User: What is the target?

Expert: It is a response regulator receiver from Runella, possibly one domain of a larger protein.

User: Here are the sequences.

Target: MTNELLLIDDDKFFIMMAKKMVAKCALHPSPLTFENGRLALDHLKEVYNTENVFILLLDINMPIMDGWGLLEGLKAFASPENTFVVMVTSSTDEADIKKAHQSPFVVDYLTKPLMSHTLNRLRDIPALHPFFLPKN

Starting nanobody: QVQLQESGGGLVQAGGSLRLSCAASGSIFSIFYMGWYRQAPGKEREFVAGIFSGGLTYYADSVKGRFTISRDNDTVYLQMNSLKPEDTAVYYCAADLTGSGGLGILESYWGQGTQVTVSS

This is the structural model for those sequences.
């Protein structure tokens, strides 16, 4: 029983900082990174199964396939019981927050920048808590 | 408002068994996940066992083979066998509900806890 943490954002500086924050918060030892929704979706289609857990930190605005496109693509094969999406985006637009609420995969919505206290709050979601490393 | 009530805690000798129950009540729309967590004095809360609405279960490595989680409607149970002094903690029930309308973004609820004490 393994879990994957996916960082999905086209901003390479943000990805570099997010990897450091994930390590600082001891969330996962080796997050995967993807610069758009197409690459992330293709990876998931290849490796998806119901015995593993997939946690996605997903930006909305990306080239080729945006965060909404990825969420739509997940419906074809994924279950919300082993695939969890946390939106991590600059958007505070009420329409985006409302649209995220309509996805069965989205369990939380975080605005950038990622802060350690905000990222650690994910541990307080009971369903997600067991899939993170113990704090140091 | 949703309320979670734990019961079944107590004092037991090492090697013994206890069965915890947690009943969810209130404005319950859809229970996505229910789980058990524990906190010993001076330690952080840790995951014990969890069950999703579709029946998928997970266990912490420290309790595998000794503890069994099960669910009947809005009540979750934890059968704890072969108890060890290291299992001594306050045990909390937790639930993640989909919001009204049964859609994503979870609403999380925690019980007040029940004490389990395992003497050597």
């Amino acid at each position: 029983m393994t879990n994957e943490l996916l960082l999905i954002d086209d901003d390479k500086f943000f990805i570099m900082m997010a990897k450091k924050m994930v390590a600082k918060c001891a969330l996962h030892p080796s997050p995967l990174t993807f610069e758009n929704g197409r690459l992330a979706l293709d990876h998931l289609k290849e490796v998806y199964n119901t015995e593993n857990v997939f946690i996605l930190l997903l930006d909305i605005n990306m080239p080729i396939m945006d965060g909404w496109g990825l969420l739509e693509g997940l419906k074809a094969f994924a279950s919300p019981e082993n695939t969890f999406v946390v939106m991590v985006t600059s958007s505070t637009d009420e329409a985006d927050i409302k649209k995220a609420h309509q996805s069965p995969f989205v369990v939380d919505y975080l605005t950038k920048p990622l802060m350690s206290h905000t990222l650690n709050r994910l541990r307080d979601i009971p369903a997600l808590h067991p899939f993170f490393l113990p704090k140091n | 408002q949703v309320q979670l009530q734990e019961s079944g805690g107590g004092l037991v000798q090492a090697g013994g068994s206890l069965r915890l129950s947690c009943a969810a009540s209130g404005s319950i729309f859809s229970i996505f996940y229910m789980g058990w967590y524990r906190q010993a004095p001076g330690k952080e809360r840790e995951f014990v066992a969890g069950i999703f609405s579709g029946g998928l279960t997970y266990y912490a490595d420290s309790v595998k083979g000794r503890f069994t989680i099960s669910r009947d409607n809005d009540t979750v149970y934890l059968q704890m066998n072969s108890l060890k002094p290291e299992d001594t903690a306050v045990y909390y029930c937790a639930a993640d509900l989909t919001g009204s309308g049964g859609l994503g973004i979870l609403e999380s609820y925690w019980g007040q806890g029940t004490q389990v004490t395992v003497s050597s």

Where is the site?

Expert: It spans helices, strands and loops, including target residues P80 to F84, H101 to Y109 and I125 to F131. Numbering is sequential along each chain, without an antibody scheme. All structures and binding outcomes here are computed, and none is measured.

User: What does mutating the binder from F to I at position 52 do?

Expert: Predicted affinity decreases sharply. In CDR2, F52 lies against target E81, F84 and A127, whereas the variant has no reliable pose. Isoleucine probably cannot replace the ring's broad, flat surface.

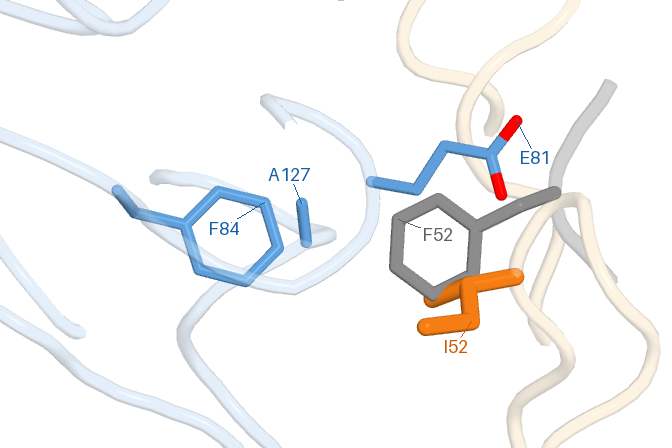
F to I at position 52 beside target E81, F84 and A127, with the old side chain gray, the new one orange and target residues blue. The close-ups each come from a single predicted structure, whose polar contacts are dashed; the text follows the consensus of the predictions, so the two can differ.

User: And L to F at position 106?

Expert: There is a large decrease in predicted affinity. This CDR3 leucine touches target V107, and their backbones share a hydrogen bond. Phenylalanine keeps the touch and reaches target I125, but the bond disappears, and binder F32 leaves target P80 and F84. The larger ring may displace the loops.

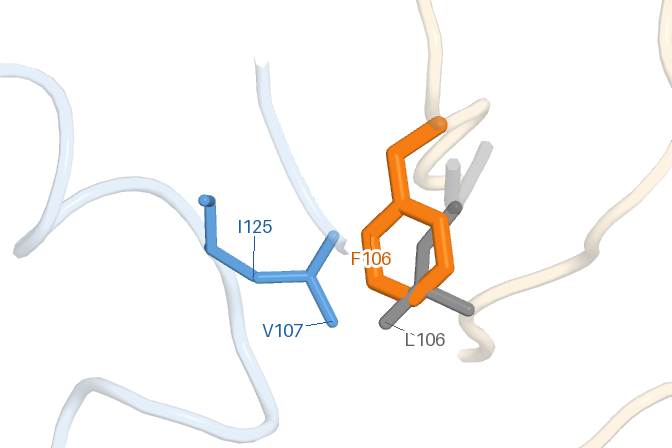
L to F at position 106, with target V107 and I125.

User: S to T at position 108?

Expert: Predicted affinity decreases greatly. S108, in CDR3, rests against target P126. One extra methyl group leaves no dependable pose, which suggests a tight fit.

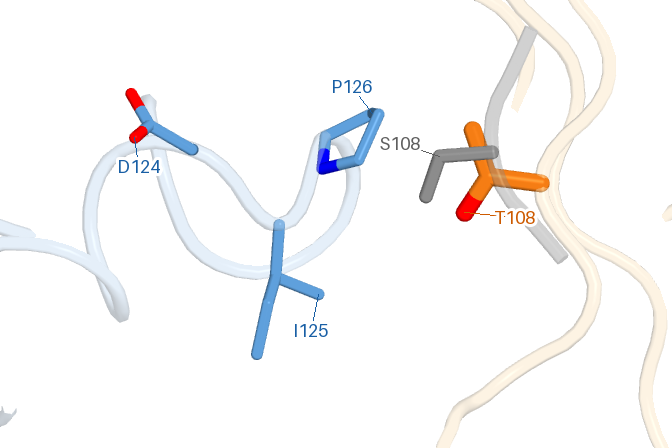
S to T at position 108, with target D124, I125 and P126.

User: What about T to R at position 98, S to R at 100 and G to S at 102?

Expert: Predicted affinity increases, and this variant becomes the parent sequence. None of these CDR3 positions previously holds a steady contact. Now R98 just grazes target P104, the other two still hold none, and binder G104 loses its backbone bond to target H101. The contacts don't explain the gain, and no single mutation can take credit.

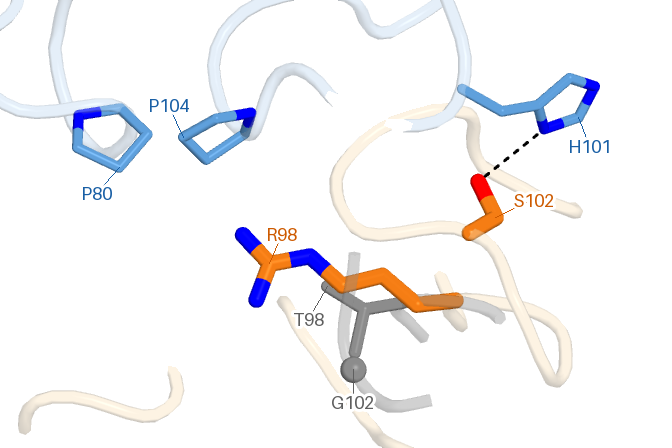
T to R at position 98 and G to S at 102, with target P80, H101 and P104.

User: A to M at position 94, R to V at 98 and L to T at 103?

Expert: Together they bring a steep decrease in predicted affinity. In the parent sequence, A94 sits against target P126, R98 brushes target P104, and L103 brushes target H101 and Q102. The variant has no convincing pose. Methionine might crowd the proline, but the effects can't be separated.

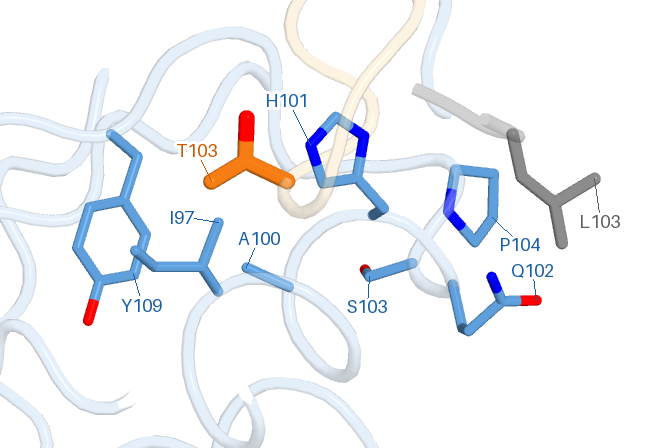
L to T at position 103, with the variant laid onto the earlier pose near target H101, Q102 and P104.

User: Y to K at position 33, L to D at 103 and S to N at 108?

Expert: Predicted affinity decreases heavily, and the pose changes. Y33, in CDR1, covers target P126 and A127. K33 instead touches target H101 and hydrogen-bonds to the backbone there and at target S103 and V106. D103 and N108 keep no steady contacts. The new bonds apparently don't compensate for the original packing.

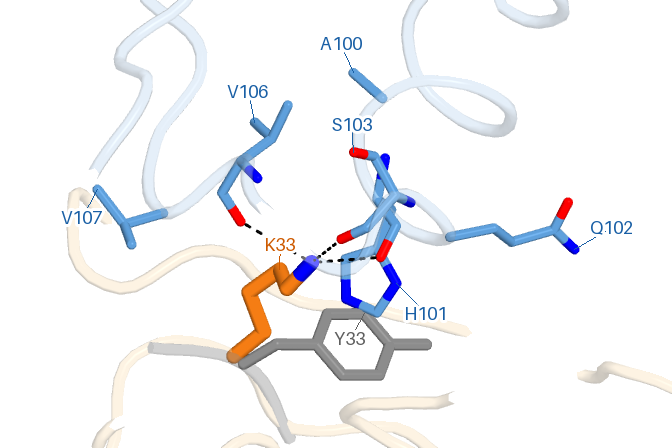
Y to K at position 33, with the old binder laid onto the new pose near target H101, S103 and V106.

User: F to A at position 32?

Expert: The predicted affinity decrease is large. This CDR1 ring meets target P80 and F84, while alanine makes no lasting contact. It is probably too short to cover that nonpolar patch.

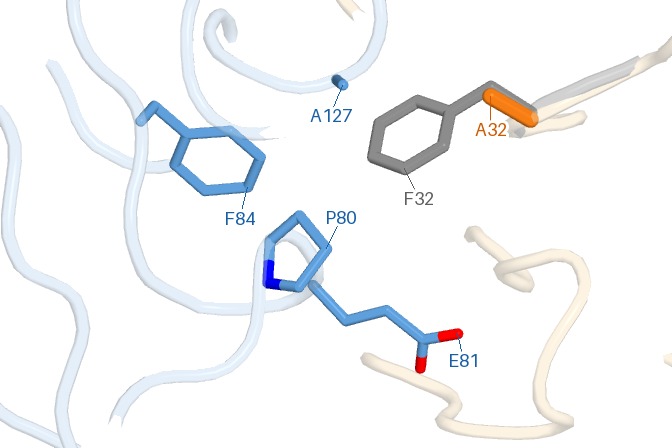
F to A at position 32, with target P80, E81, F84 and A127.

User: How does S to L at position 108 fare?

Expert: Predicted affinity again decreases sharply. Serine's contact with target P126 gives way to an unresolved pose. Like threonine, leucine adds bulk where there seems to be little room.

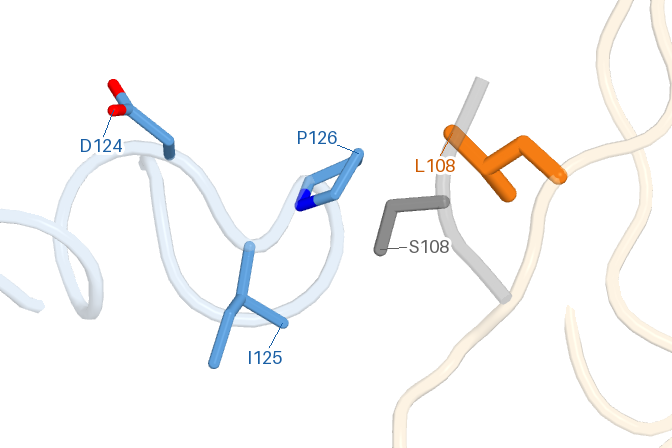
S to L at position 108, with target D124, I125 and P126.

User: Y to S at position 33?

Expert: Alone, this mutation greatly decreases predicted affinity. No trustworthy pose remains. Serine keeps a hydroxyl but lacks the ring lying over target P126 and A127, so the ring is probably what matters.

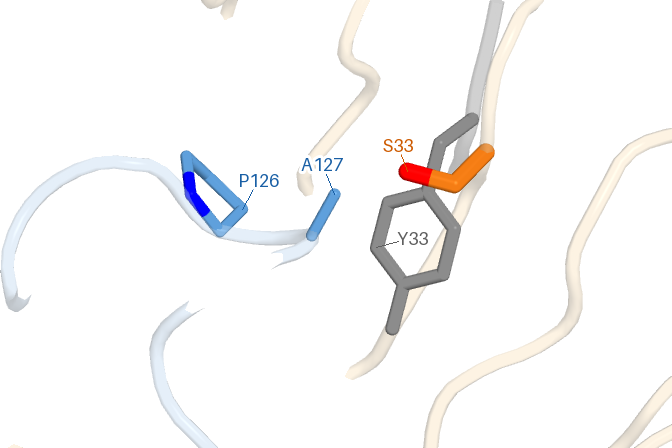
Y to S at position 33, with target P126 and A127.

User: D to Y at position 96?

Expert: A large decrease in predicted affinity follows. D96, in CDR3, presses against target P126 and hydrogen-bonds to the backbone of target A127. With tyrosine, the binder finds no clear placement, perhaps because the bulky ring cannot reproduce that short polar link.

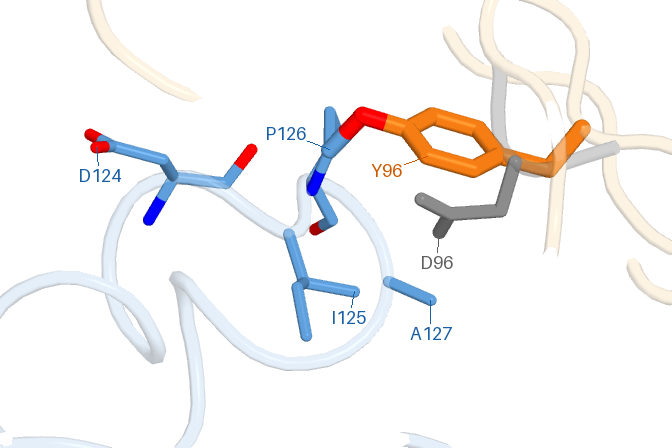
D to Y at position 96, with target I125, P126 and A127.

User: A to S at position 95?

Expert: Predicted affinity is essentially unchanged, and the parent sequence stays. Both small side chains at this CDR3 position only skim target P126, so the hydroxyl seems to add little.

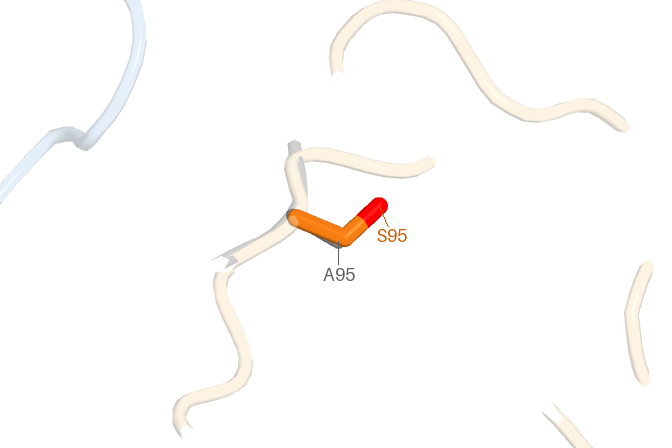
A to S at position 95, with no target residue close enough to draw.

User: Y to G at position 33, D to Y at 96 and S to K at 108?

Expert: Predicted affinity decreases steeply. All three original residues touch target P126, and the variant has no credible pose. That fits the single mutations at these positions, though each one's share is unknown.

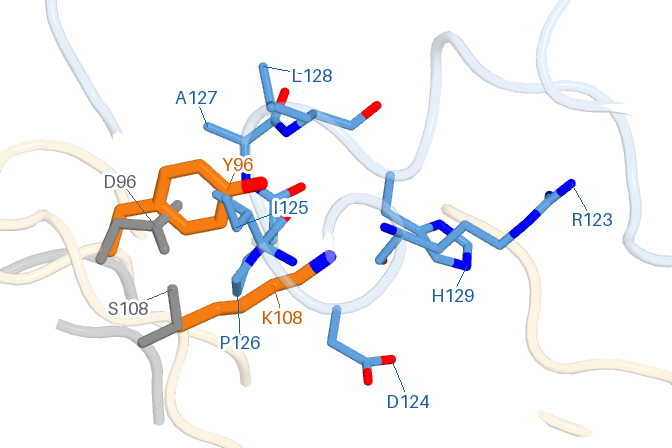
D to Y at position 96 and S to K at 108, with the variant laid onto the earlier pose near target D124, P126 and A127.

User: L to K at position 56?

Expert: This increases predicted affinity, so the mutation joins the parent sequence. Lysine keeps this CDR2 leucine's contact with target E81 and adds a hydrogen bond to the backbone of target T50. Binder Y58 also gains one to the backbone of target E81. A long chain with a charged tip appears to suit this polar edge.

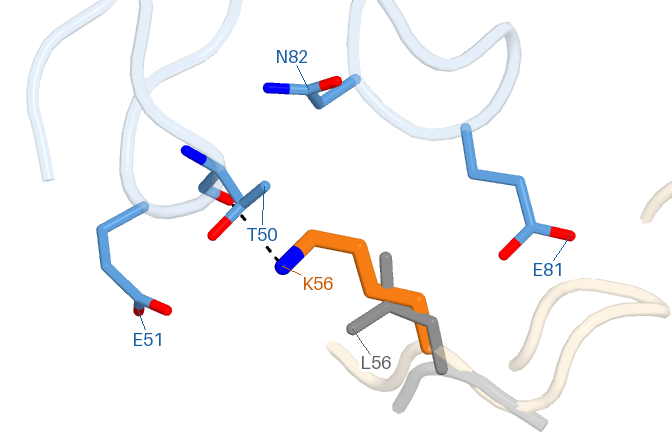
L to K at position 56, with target T50, E51, E81 and N82.

User: L to K at position 106?

Expert: Here predicted affinity decreases. Lysine loses both the packing and the backbone bond with target V107. Binder F32 shifts from target F84 to E81, and binder I105 releases target H101. Taken with phenylalanine, this suggests that leucine's shape matters as well as its nonpolar character.

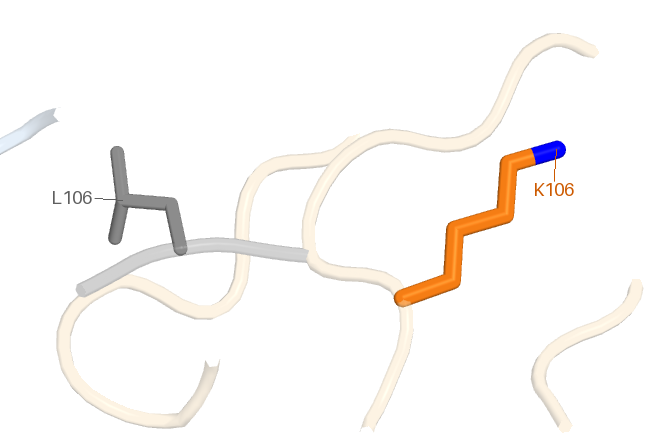
L to K at position 106, with the old binder laid onto the new pose and no target residue close enough to draw.

User: F to S at position 29?

Expert: Predicted affinity increases, and the parent sequence takes up this mutation too. Neither residue at this CDR1 position steadily touches the target. Elsewhere, binder R98 settles against target P104 and hydrogen-bonds to the backbones of target P104 and V106, while binder F32 leaves target P80. The benefit looks indirect, possibly through loop rearrangement.

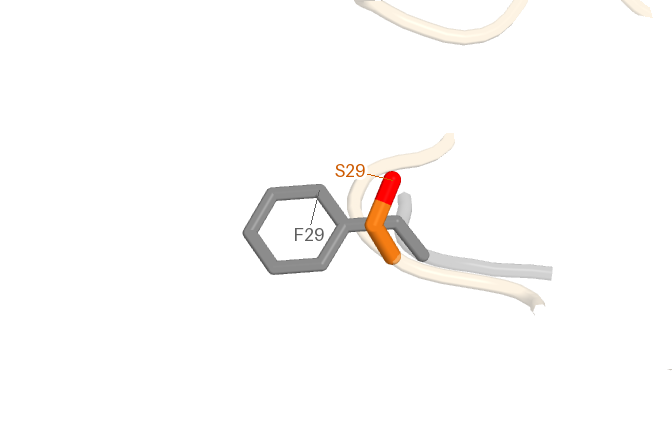
F to S at position 29, with no target residue close enough to draw.

User: F to P at position 32, S to R at 53 and K to M at 56?

Expert: The combination decreases predicted affinity. Proline loses the ring's contacts, now with target F84, V107 and A127. Position 53 only brushes target E81 either way. M56 touches target T50, E81 and N82 and keeps a backbone-mediated bond to E81, but loses the bond to T50. Binder R98 also leaves target P104. Any of these losses could contribute.

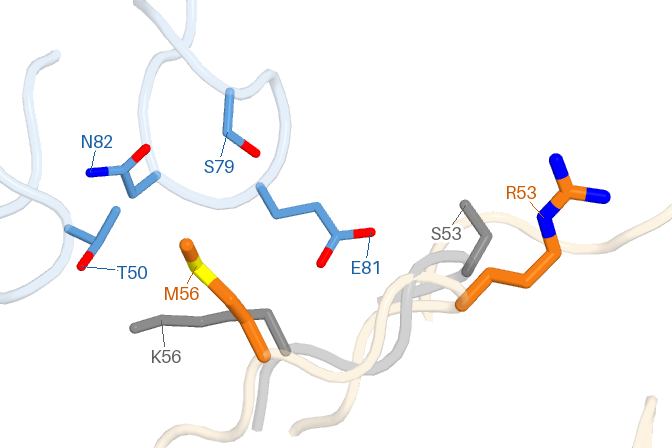
K to M at position 56 and S to R at 53, with target T50, E81 and N82.

User: Y to I at position 33, G to N at 55 and I to N at 105?

Expert: Predicted affinity decreases greatly, and no firm pose emerges. In the parent sequence, Y33 covers target P126 and A127, G55 skims target E81, and I105 nestles among target A100, H101 and V106 to Y109. Asparagine may suit that largely nonpolar pocket poorly, but losing the tyrosine could suffice.

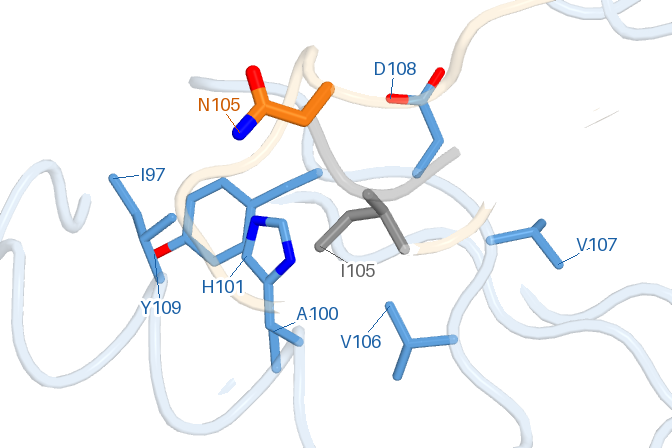
I to N at position 105, with the variant laid onto the earlier pose near target A100, H101, V106 and Y109.

User: G to Y at position 99?

Expert: Predicted affinity holds about level, so the parent sequence is retained. This CDR3 glycine scarcely meets target H101. Tyrosine bonds to it through the binder's backbone, and the ring seems to contribute little.

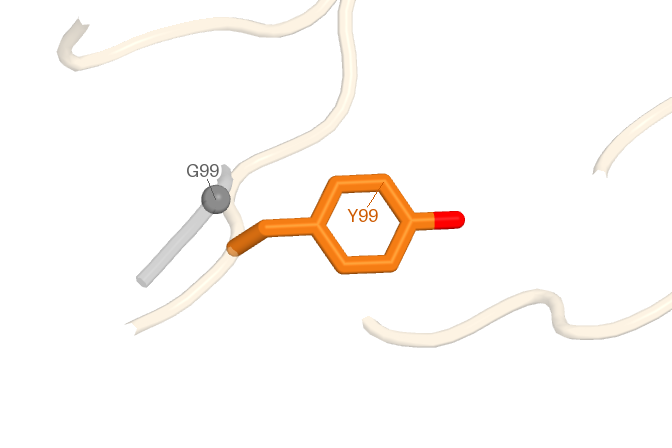
G to Y at position 99, with no target residue close enough to draw.

User: Which design is best overall?

Expert: It carries F to S at position 29, L to K at 56, T to R at 98, S to R at 100 and G to S at 102. Its modelled interface is confident, and predicted affinity increases greatly over the start.

Final nanobody: QVQLQESGGGLVQAGGSLRLSCAASGSISSIFYMGWYRQAPGKEREFVAGIFSGGKTYYADSVKGRFTISRDNDTVYLQMNSLKPEDTAVYYCAADLRGRGSLGILESYWGQGTQVTVSS

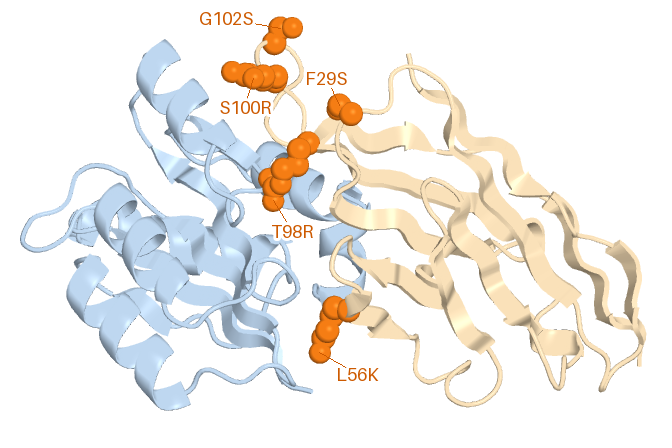
The whole final complex, with the target pale blue, the binder pale orange and side chains that differ from the start as orange spheres.

User: What does this target want from a binder?

Expert: The predictions favor a close fit around target P126 and A127, with an aromatic ring at binder position 33, aspartate at 96 and a small serine at 108. Binder A94 and framework Y37 and W110 also surround that proline. They favor rings at binder positions 32 and 52 against target F84, and leucine at 106 against target V107. Binder I105 fills the neighboring pocket, though it is never mutated alone.

At the edges, they favor long side chains that donate hydrogen bonds to the target's backbone, namely binder K56 and, less certainly, R98. Serine is preferred to phenylalanine at binder position 29. The binder mutations to avoid are those that remove the rings at 32, 33 or 52, enlarge 96 or 108, or make 106 aromatic or charged.